The target was prefoldin subunit alpha: MKAVYHASLANGSKAEELLKKDDQVSRGSITLVLASSLGIKEAGYFIIVDADENVLAKADQLLQDVAKRYEQGQEVLNKLQEQEQKAMEGFGSILG

The starting nanobody, numbered sequentially like the target, was: EVQLLESGGGEVQPGGSLRLSCAASGFSISRAIMSWYRQAPGKQREWVSTILREGGTAYAESVKGRFTISRDNAKNTLYLQMSSLRAEDTAVYYCAALKFYSFGRNLRRPESYDYWGQGTLVTVKP

Modelled complex:
């Protein structure tokens, strides 16, 4: 399952640190992305955690003071996937 | 504990095919960016292919059209299907995993990856 969080510019680094140092959450996938890099009119960062549901509950707890679940999380996931695919195709086409 | 274990290397004639496997443990490969690298004797480690968490793939130009990256999430195993092999494909092939992605990270840099396998040797006869 995937959870999408939104953090201010000031809190993005803190959020990443909290997730990475936790033994359970760090076994999952963690993505940090600047909101403007996805073309979304929000300041700050999106953080994506892909893990089992019980681990996502832990991520909620770890992030409660630095980030919030983002209501339009599916839009963030769609845009991230689009940009990753386009960059990888251009990257692979240009570089090899 | 995370481990990556490559297998399927061997000796093959030019034009032949091999399928490499990378069995992963300690994490789900569907949740990681997975890559293949190779290193020929005396050469730098070279990026070969990447599969993104959502299934998007990319290939080095030297292998495009000949190699296919794929995965089996149920077996937690990454694959590299190699065909039309050439002498210049001779190398030790490595599996690499990236679980902590920051957007804009250079996926072609080996330093970007969290975990590596031990490698499996592919030899294409002259």
């Amino acid at each position: 399952m995937k959870a999408v969080y939104h953090a201010s510019l000031a809190n993005g680094s803190k959020a990443e640190e909290l997730l990475k140092k936790d033994d359970q959450v760090s076994r999952g996938s963690i993505t940090l992305v600047l909101a403007s890099s996805l073309g979304i009119k929000e300041a700050g960062y999106f953080i994506i955690v892909d893990a089992d549901e019980n681990v996502l509950a832990k991520a909620d707890q770890l992030l409660q003071d630095v980030a919030k679940r983002y209501e339009q999380g599916q839009e963030v996931l769609n845009k991230l996937q689009e940009q990753e695919q386009k960059a990888m195709e251009g990257f692979g086409s240009i570089l090899g | 504990e995370v481990q990556l274990l490559e297998s399927g290397g061997g000796e093959v004639q030019p034009g032949g095919s091999l399928r490499l496997s990378c069995a992963a443990s300690g994490f789900s490969i569907s949740r990681a960016i997975m890559s293949w690298y190779r290193q020929a004797p005396g050469k730098q480690r070279e990026w070969v292919s990447t599969i993104l968490r959502e299934g998007g793939t990319a290939y080095a130009e030297s292998v495009k059209g000949r190699f296919t990256i794929s995965r089996d999430n149920a077996k937690n195993t990454l694959y590299l299907q190699m065909s039309s092999l050439r002498a210049e494909d001779t190398a030790v092939y490595y599996c690499a995993a990236l679980k902590f992605y920051s957007f804009g990270r250079n996926l072609r840099r080996p330093e970007s990856y969290d975990y590596w396998g031990q490698g499996t040797l592919v030899t294409v006869k002259p």

All structures, and the effect of every swap, were inferred from computational predictions rather than measured.

## Variant 1: R31K and Y101R

Binder Arg31 in CDR1 became lysine, and Tyr101 in CDR3 became arginine. Neither had assignable contacts, because the starting design could not be placed reliably on the target. Predicted affinity decreased. The variant's placement was also uncertain, and neither swap could be singled out.

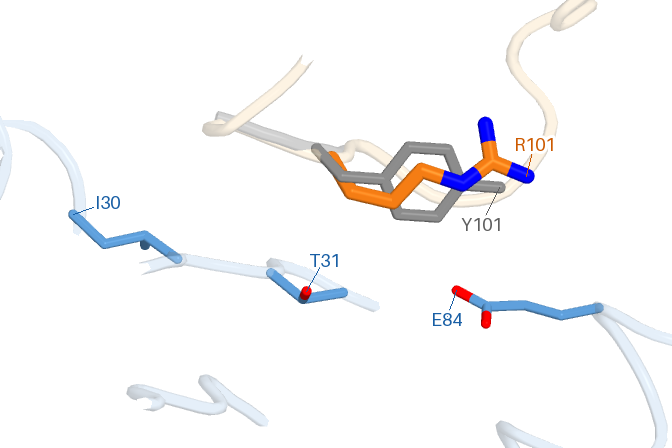
The Y101R swap, with the old side chain in gray, the new one in orange, and target Ile30, Thr31 and Glu84 in blue. Dashes in these pictures mark polar contacts in a single prediction; the description keeps to bonds found in a majority of the models.

## Variant 2: S112N

Asparagine replaced CDR3 Ser112, whose surroundings in the starting design were likewise uncertain. Predicted affinity was essentially unchanged. This exchange of small polar residues produced no dependable binding mode and was not kept.

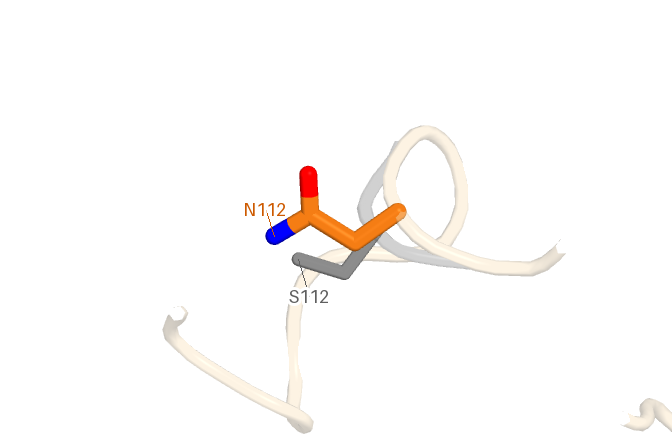
The S112N swap, with no target residue near enough to draw.

## Variant 3: K99L

CDR3 Lys99, also without defined partners, was changed to leucine. Predicted affinity increased greatly, and this variant became the running best. The nanobody now took up a definite position, with Leu99 hydrogen-bonded, backbone to backbone, to Ile30 in a target strand. Since that bond needs no particular side chain, the gain may have come from removing a positive charge near target Arg27.

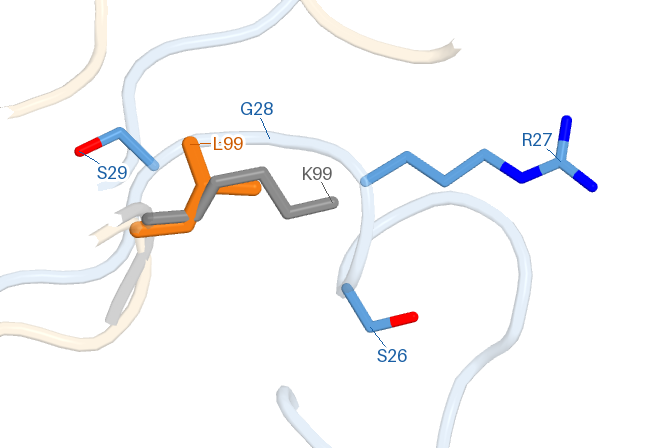
The K99L swap beside target Ser26, Arg27, Gly28 and Ser29.

## Variant 4: R105E

The charge of CDR3 Arg105, which had no persistent target contact, was reversed with glutamate. Predicted affinity increased, and the swap was carried forward alongside K99L. Glu105 found no partner either, and binder Arg108 lost its contact with target Phe91. The contacts did not explain the gain, although a less positive loop may have helped.

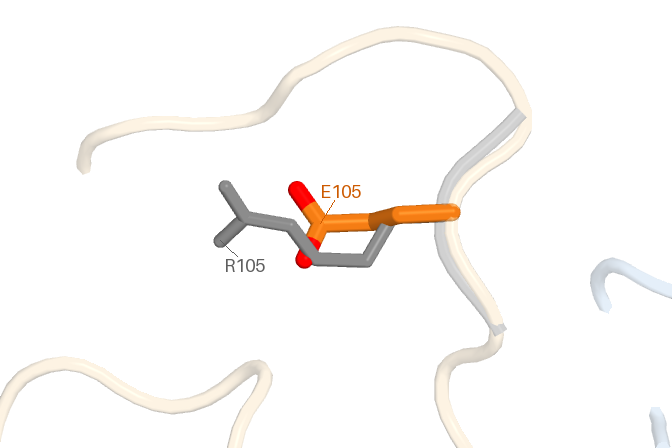
The R105E swap, with no target residue within drawing range.

## Variant 5: F103K

Lysine replaced CDR3 Phe103, which bonded to the backbone of target Leu32 and lay against Val33, Ser37, Leu38, Leu80 and Gln83. A large decrease in predicted affinity followed. Lys103 kept the backbone bond but lost target Leu38 and Leu80, suggesting that a flexible, charged chain suited this largely hydrophobic pocket poorly.

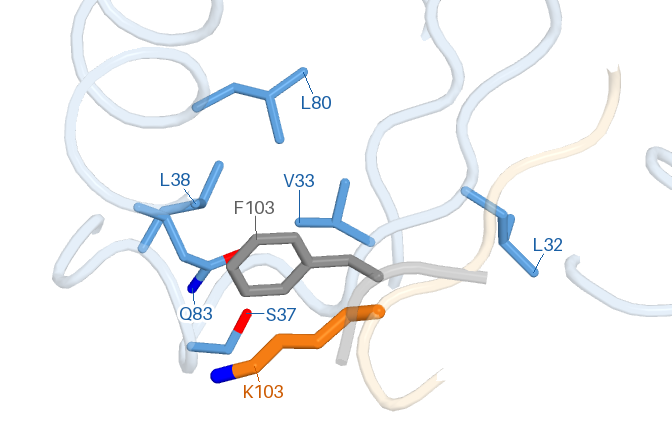
The F103K swap among target Leu32, Val33, Ser37, Leu38, Leu80 and Gln83.

## Variant 6: S102R

CDR3 Ser102, which only grazed target Glu16 and Leu32, became arginine. Predicted affinity held about level, and the running best stood. Arg102 formed a salt bridge with target Glu16 but also approached target Lys20, so attraction and repulsion may have roughly cancelled.

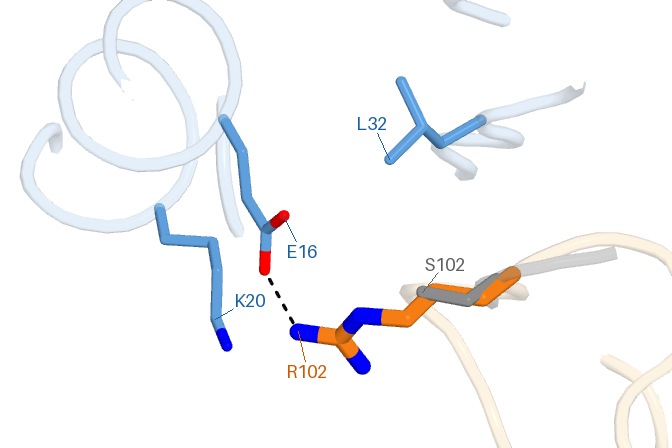
The S102R swap with target Glu16, Lys20 and Leu32.

## Variant 7: Y59F

CDR2 Tyr59, which made no lasting contact with the target, lost its hydroxyl in a swap to phenylalanine. There was no appreciable change in predicted affinity, and the swap was dropped. Phe59 reached target Gly96 and binder Arg108 regained target Phe91, but these contacts apparently added little.

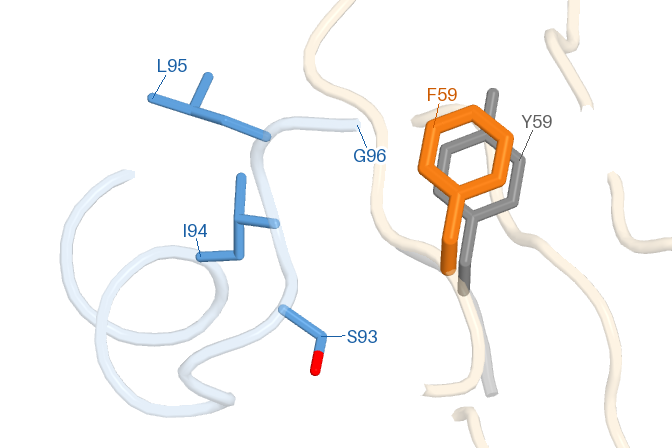
The Y59F swap near target Ser93, Ile94, Leu95 and Gly96.

## Variant 8: Y101Q

Glutamine replaced CDR3 Tyr101, which rested on target Thr31 and paired with the backbone of Ile30 and Leu32. Predicted affinity decreased sharply. Gln101 retained all these contacts, but binder Arg53 lost its hydrogen bond to target Thr31, and binder Phe100 and Phe103 left target Ser26 and Ser37, respectively. The aromatic ring may therefore have helped to position the surrounding residues.

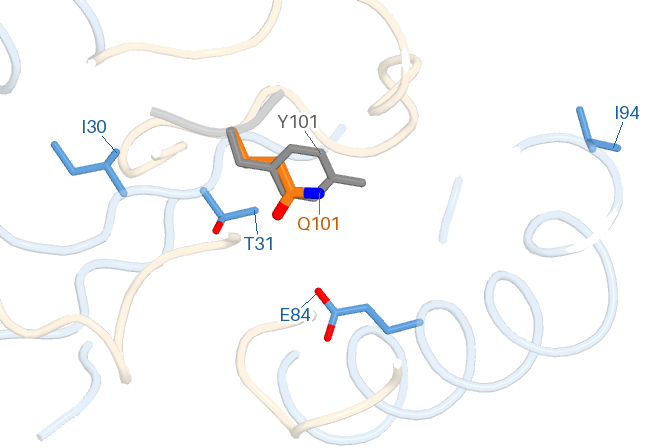
The Y101Q swap with target Ile30, Thr31, Glu84 and Ile94.

## Variant 9: F103Y

Binder Phe103, seated in the pocket lined by target Val33, Leu38 and Leu80, was changed to tyrosine. This decreased predicted affinity. Tyr103 preserved every contact except that with Leu38, which suggested that the ring still fitted but its polar hydroxyl was poorly accommodated.

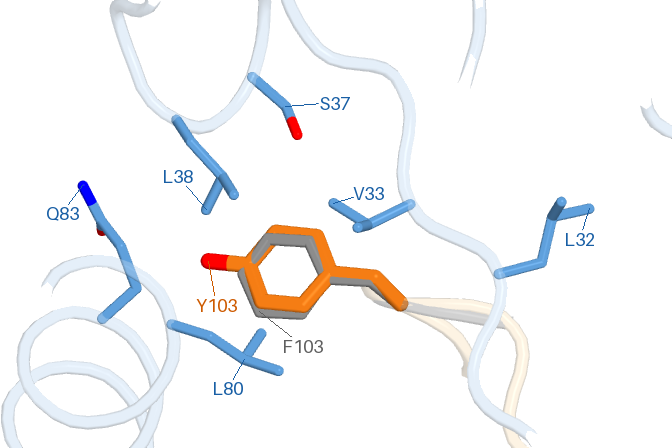
The F103Y swap among target Val33, Ser37, Leu38, Leu80 and Gln83.

## Variant 10: R53V

CDR2 Arg53, which hydrogen-bonded to target Thr31 and formed a salt bridge with Glu84, was shortened to valine. Predicted affinity stayed much the same, and arginine was retained. Val53 only brushed Glu84, implying that the polar interactions brought little net benefit, perhaps because they barely repaid the cost of shedding water.

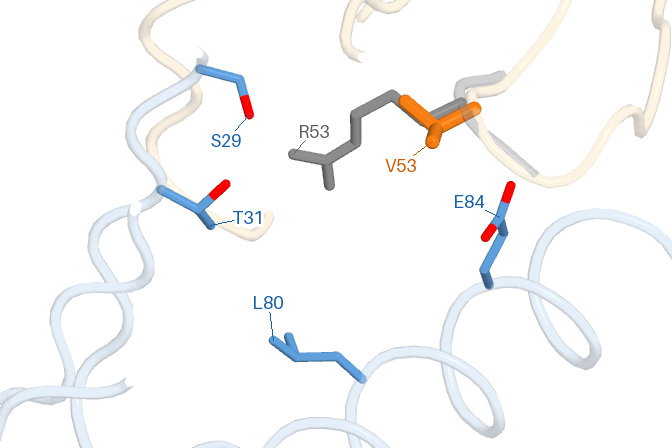
The R53V swap with target Ser29, Thr31, Leu80 and Glu84.

## Variant 11: F103I

Isoleucine took the place of binder Phe103, whose ring spanned target Val33, Ser37, Leu38, Leu80 and Gln83. Predicted affinity decreased markedly. Ile103 kept the backbone bond and touched target Thr31, Val33 and Leu80, but no longer reached Ser37, Leu38 or Gln83. Hydrophobicity alone thus seemed insufficient without the length and flat shape of the ring.

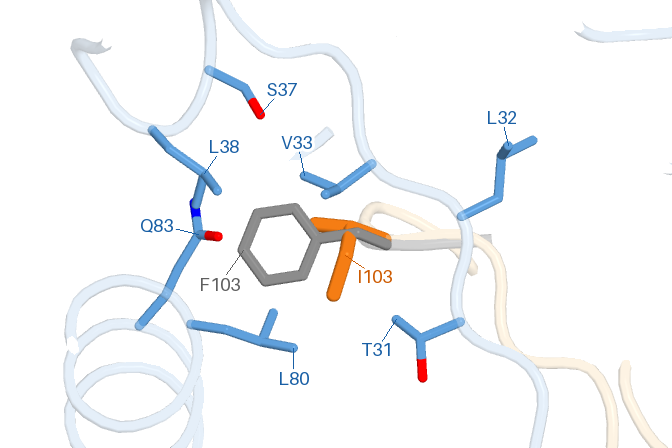
The F103I swap among target Thr31, Val33, Ser37, Leu38, Leu80 and Gln83.

## Variant 12: G56W and L107V

CDR2 Gly56, in marginal contact with target Met88, became tryptophan, while CDR3 Leu107, which had no consistent partner, became valine. Together they decreased predicted affinity. Trp56 lay against target Gln85, and Val107 remained unengaged. Losing glycine's flexibility may have been costly, but the two effects could not be separated.

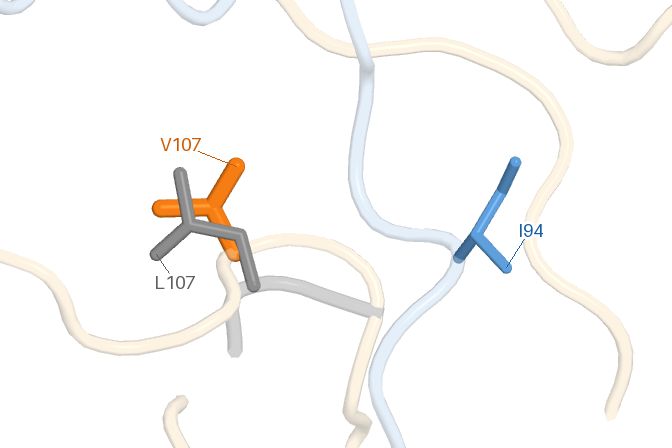
The L107V swap near target Ile94.

## Variant 13: G26W and L107W

Tryptophan replaced both CDR1 Gly26, which lightly touched target Arg27, and the unengaged binder Leu107. Predicted affinity decreased, even though Trp26 lay against Arg27 and Trp107 against target Met88 and Phe91. The added contacts did not account for the loss, which may have reflected strain in either loop.

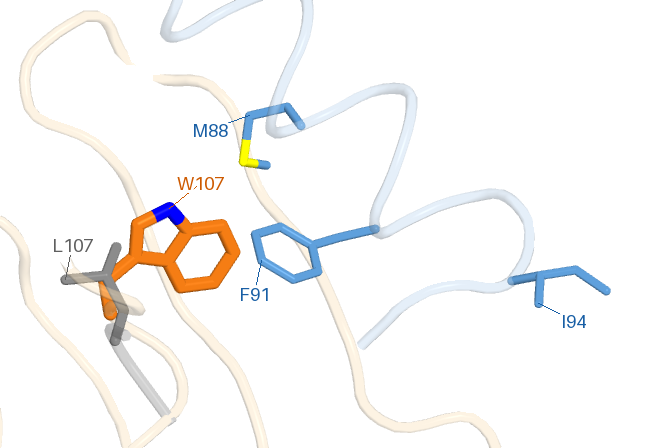
The L107W swap with target Met88, Phe91 and Ile94.

## Variant 14: L99I and F100W

Binder Leu99, backbone-bonded to target Ile30, became isoleucine, and binder Phe100, nestled against target Lys20, Ser26 and Ile30, became tryptophan. The decrease in predicted affinity was large, and the nanobody could no longer be placed reliably. Branching next to the backbone, a larger ring or both may have disturbed pairing with the target strand.

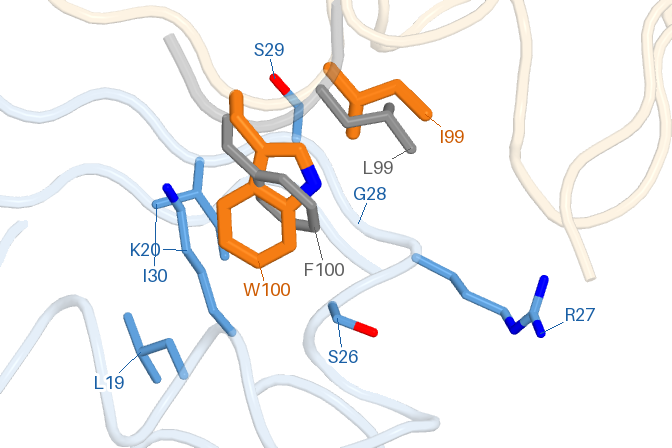
The L99I and F100W swaps with target Leu19, Lys20 and Ser26 through Ile30.

## Variant 15: G104H and R108H

Histidine was introduced at CDR3 Gly104, which had no stable target contact, and at Arg108, which touched target Gly96 and hydrogen-bonded to its backbone. Predicted affinity decreased steeply. His108 engaged target Phe91 instead, His104 found no partner, and binder Phe103 lost target Ser37 and Leu80. Glycine may have allowed the turn that seated Phe103, although neither swap was tested alone.

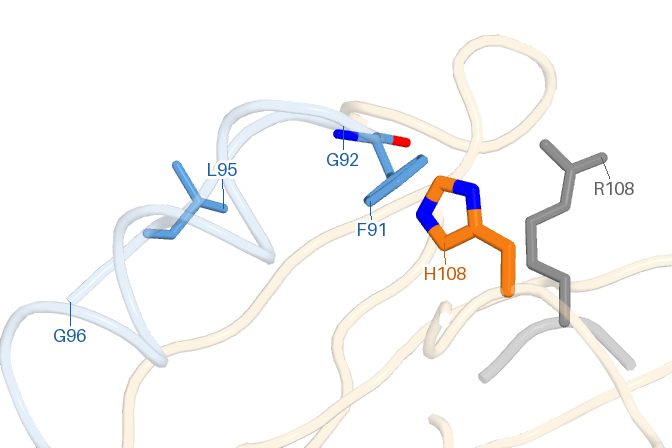
The R108H swap with target Phe91, Gly92, Leu95 and Gly96.

## Variant 16: R53L

Binder Arg53, the partner of target Thr31 and Glu84, was changed to leucine. Predicted affinity decreased greatly. Leu53 made only glancing contact with target Ser29, Thr31 and Glu84, while binder Leu52 and Glu54 settled against Glu84. Valine had given up the same polar bonds without penalty, so leucine's shape or the closeness of the two glutamates was a likelier cause.

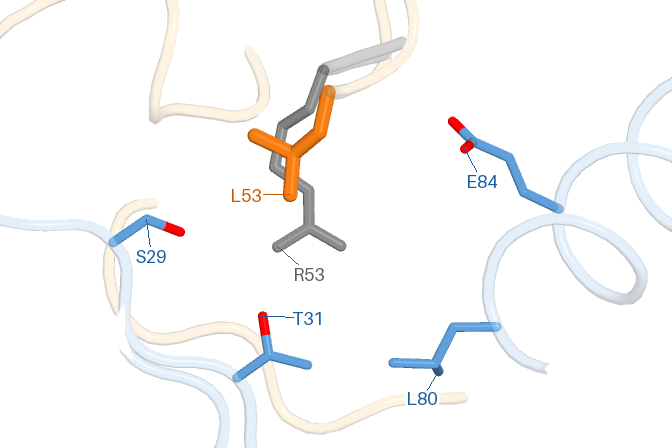
The R53L swap with target Ser29, Thr31, Leu80 and Glu84.

## Variant 17: L99K

Binder Leu99, paired with the backbone of target Ile30, was returned to lysine, now with Glu105 present. The reversion strongly decreased predicted affinity. Lys99 kept the Ile30 bond, added one to the backbone of target Ser26 and lay against Arg27. The penalty was consistent with repulsion from that arginine or the cost of partly burying a charge.

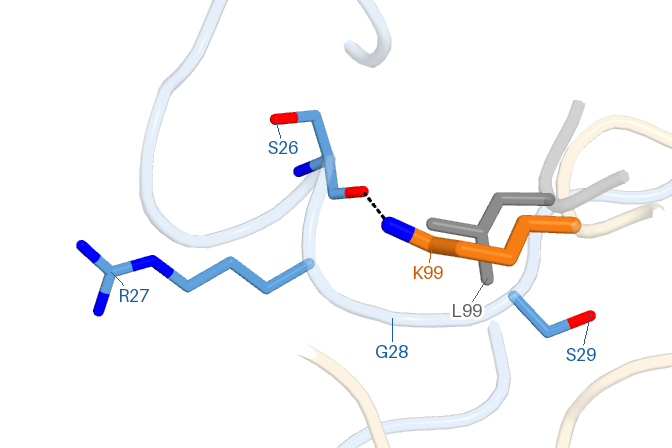
The L99K swap beside target Ser26, Arg27, Gly28 and Ser29.

## Variant 18: S102R and S112N

Two earlier swaps were combined: arginine for binder Ser102, which skimmed target Glu16 and Leu32, and asparagine for binder Ser112, which had no regular contact. Predicted affinity increased, and both entered the running best. Arg102 again formed a salt bridge with target Glu16 near Lys20, while Asn112 stayed unengaged. Binder Leu99 gained target Arg27, and binder Phe100 exchanged target Ser26 for Glu16. Since S102R alone had been neutral on the same background, Asn112 probably contributed indirectly, perhaps through loop conformation.

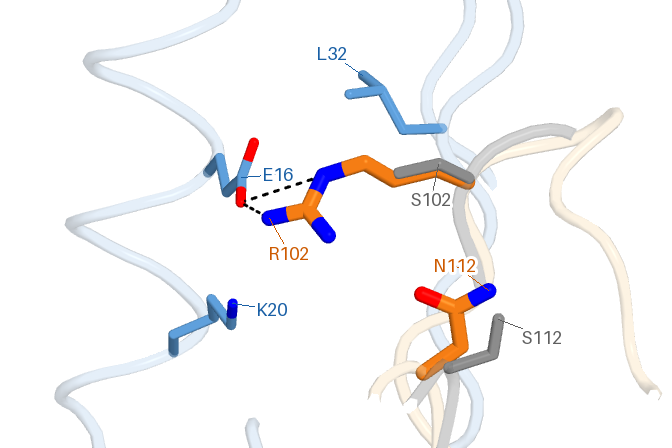
The S102R and S112N swaps with target Glu16, Lys20 and Leu32.

## Variant 19: R31E and R102K

Glutamate replaced CDR1 Arg31, which contacted target Ser29 and Ala51 and formed salt bridges with Asp50 and Asp52. Lysine replaced binder Arg102, the partner of target Glu16. Predicted affinity decreased sharply. Lys102 preserved its salt bridge, whereas Glu31 kept only a backbone hydrogen bond to Ser29. An acid facing the aspartates was the likelier cause, though that swap was not isolated.

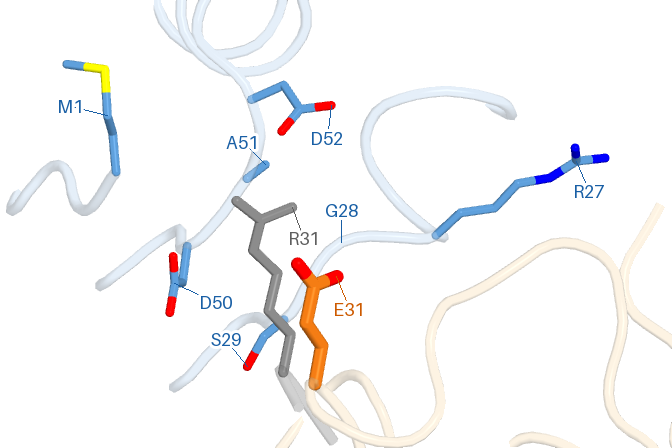
The R31E swap near target Ser29, Asp50, Ala51 and Asp52.

## The final design and the target's preferences

The best design overall was variant 18, carrying K99L, S102R, R105E and S112N. Its predicted affinity was far above that of the start, and its interface was modelled with moderate confidence. Its sequence was: EVQLLESGGGEVQPGGSLRLSCAASGFSISRAIMSWYRQAPGKQREWVSTILREGGTAYAESVKGRFTISRDNAKNTLYLQMSSLRAEDTAVYYCAALLFYRFGENLRRPENYDYWGQGTLVTVKP

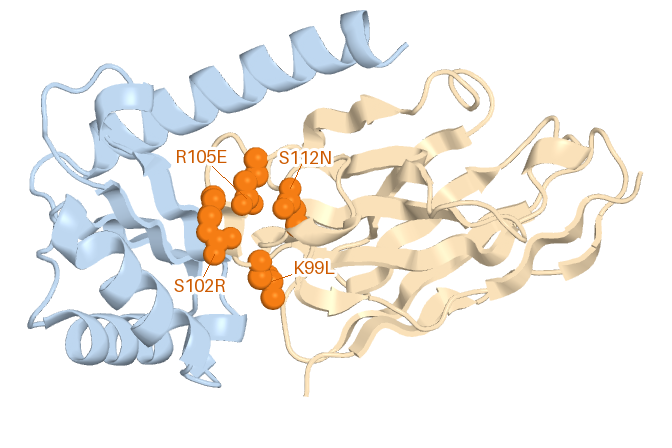
The final complex, with the target in pale blue, the binder in pale orange and the side chains that differ from the start as orange spheres.

The predictions favored a CDR3 whose residues 99, 101 and 103 paired with the target backbone at Ile30 and Leu32. Along this stretch they preferred leucine to lysine at 99, tyrosine to glutamine at 101, and phenylalanine at 103, where every replacement lost target Leu38. Binder Phe100 added packing against target Glu16, Lys20, Ile30 and Leu32.

Around this core, the favored design set binder Arg31 against target Asp50 and Asp52, and binder Arg102 against target Glu16, the latter helping only together with Asn112. Binder position 53 accepted arginine or valine but not leucine, and glutamate was preferred to arginine at 105 despite lacking a partner. Binder Trp47, Ala58 and Arg108 covered target Leu95, and binder Leu52 met target Met88, although their individual contributions were untested.

The predictions argued against polar or branched replacements for Phe103 and, less certainly because the swaps were paired, against an acid at 31, isoleucine at 99 with tryptophan at 100, and bulky residues in place of binder Gly26, Gly56 or Gly104. Extra peripheral contacts did not by themselves increase predicted affinity.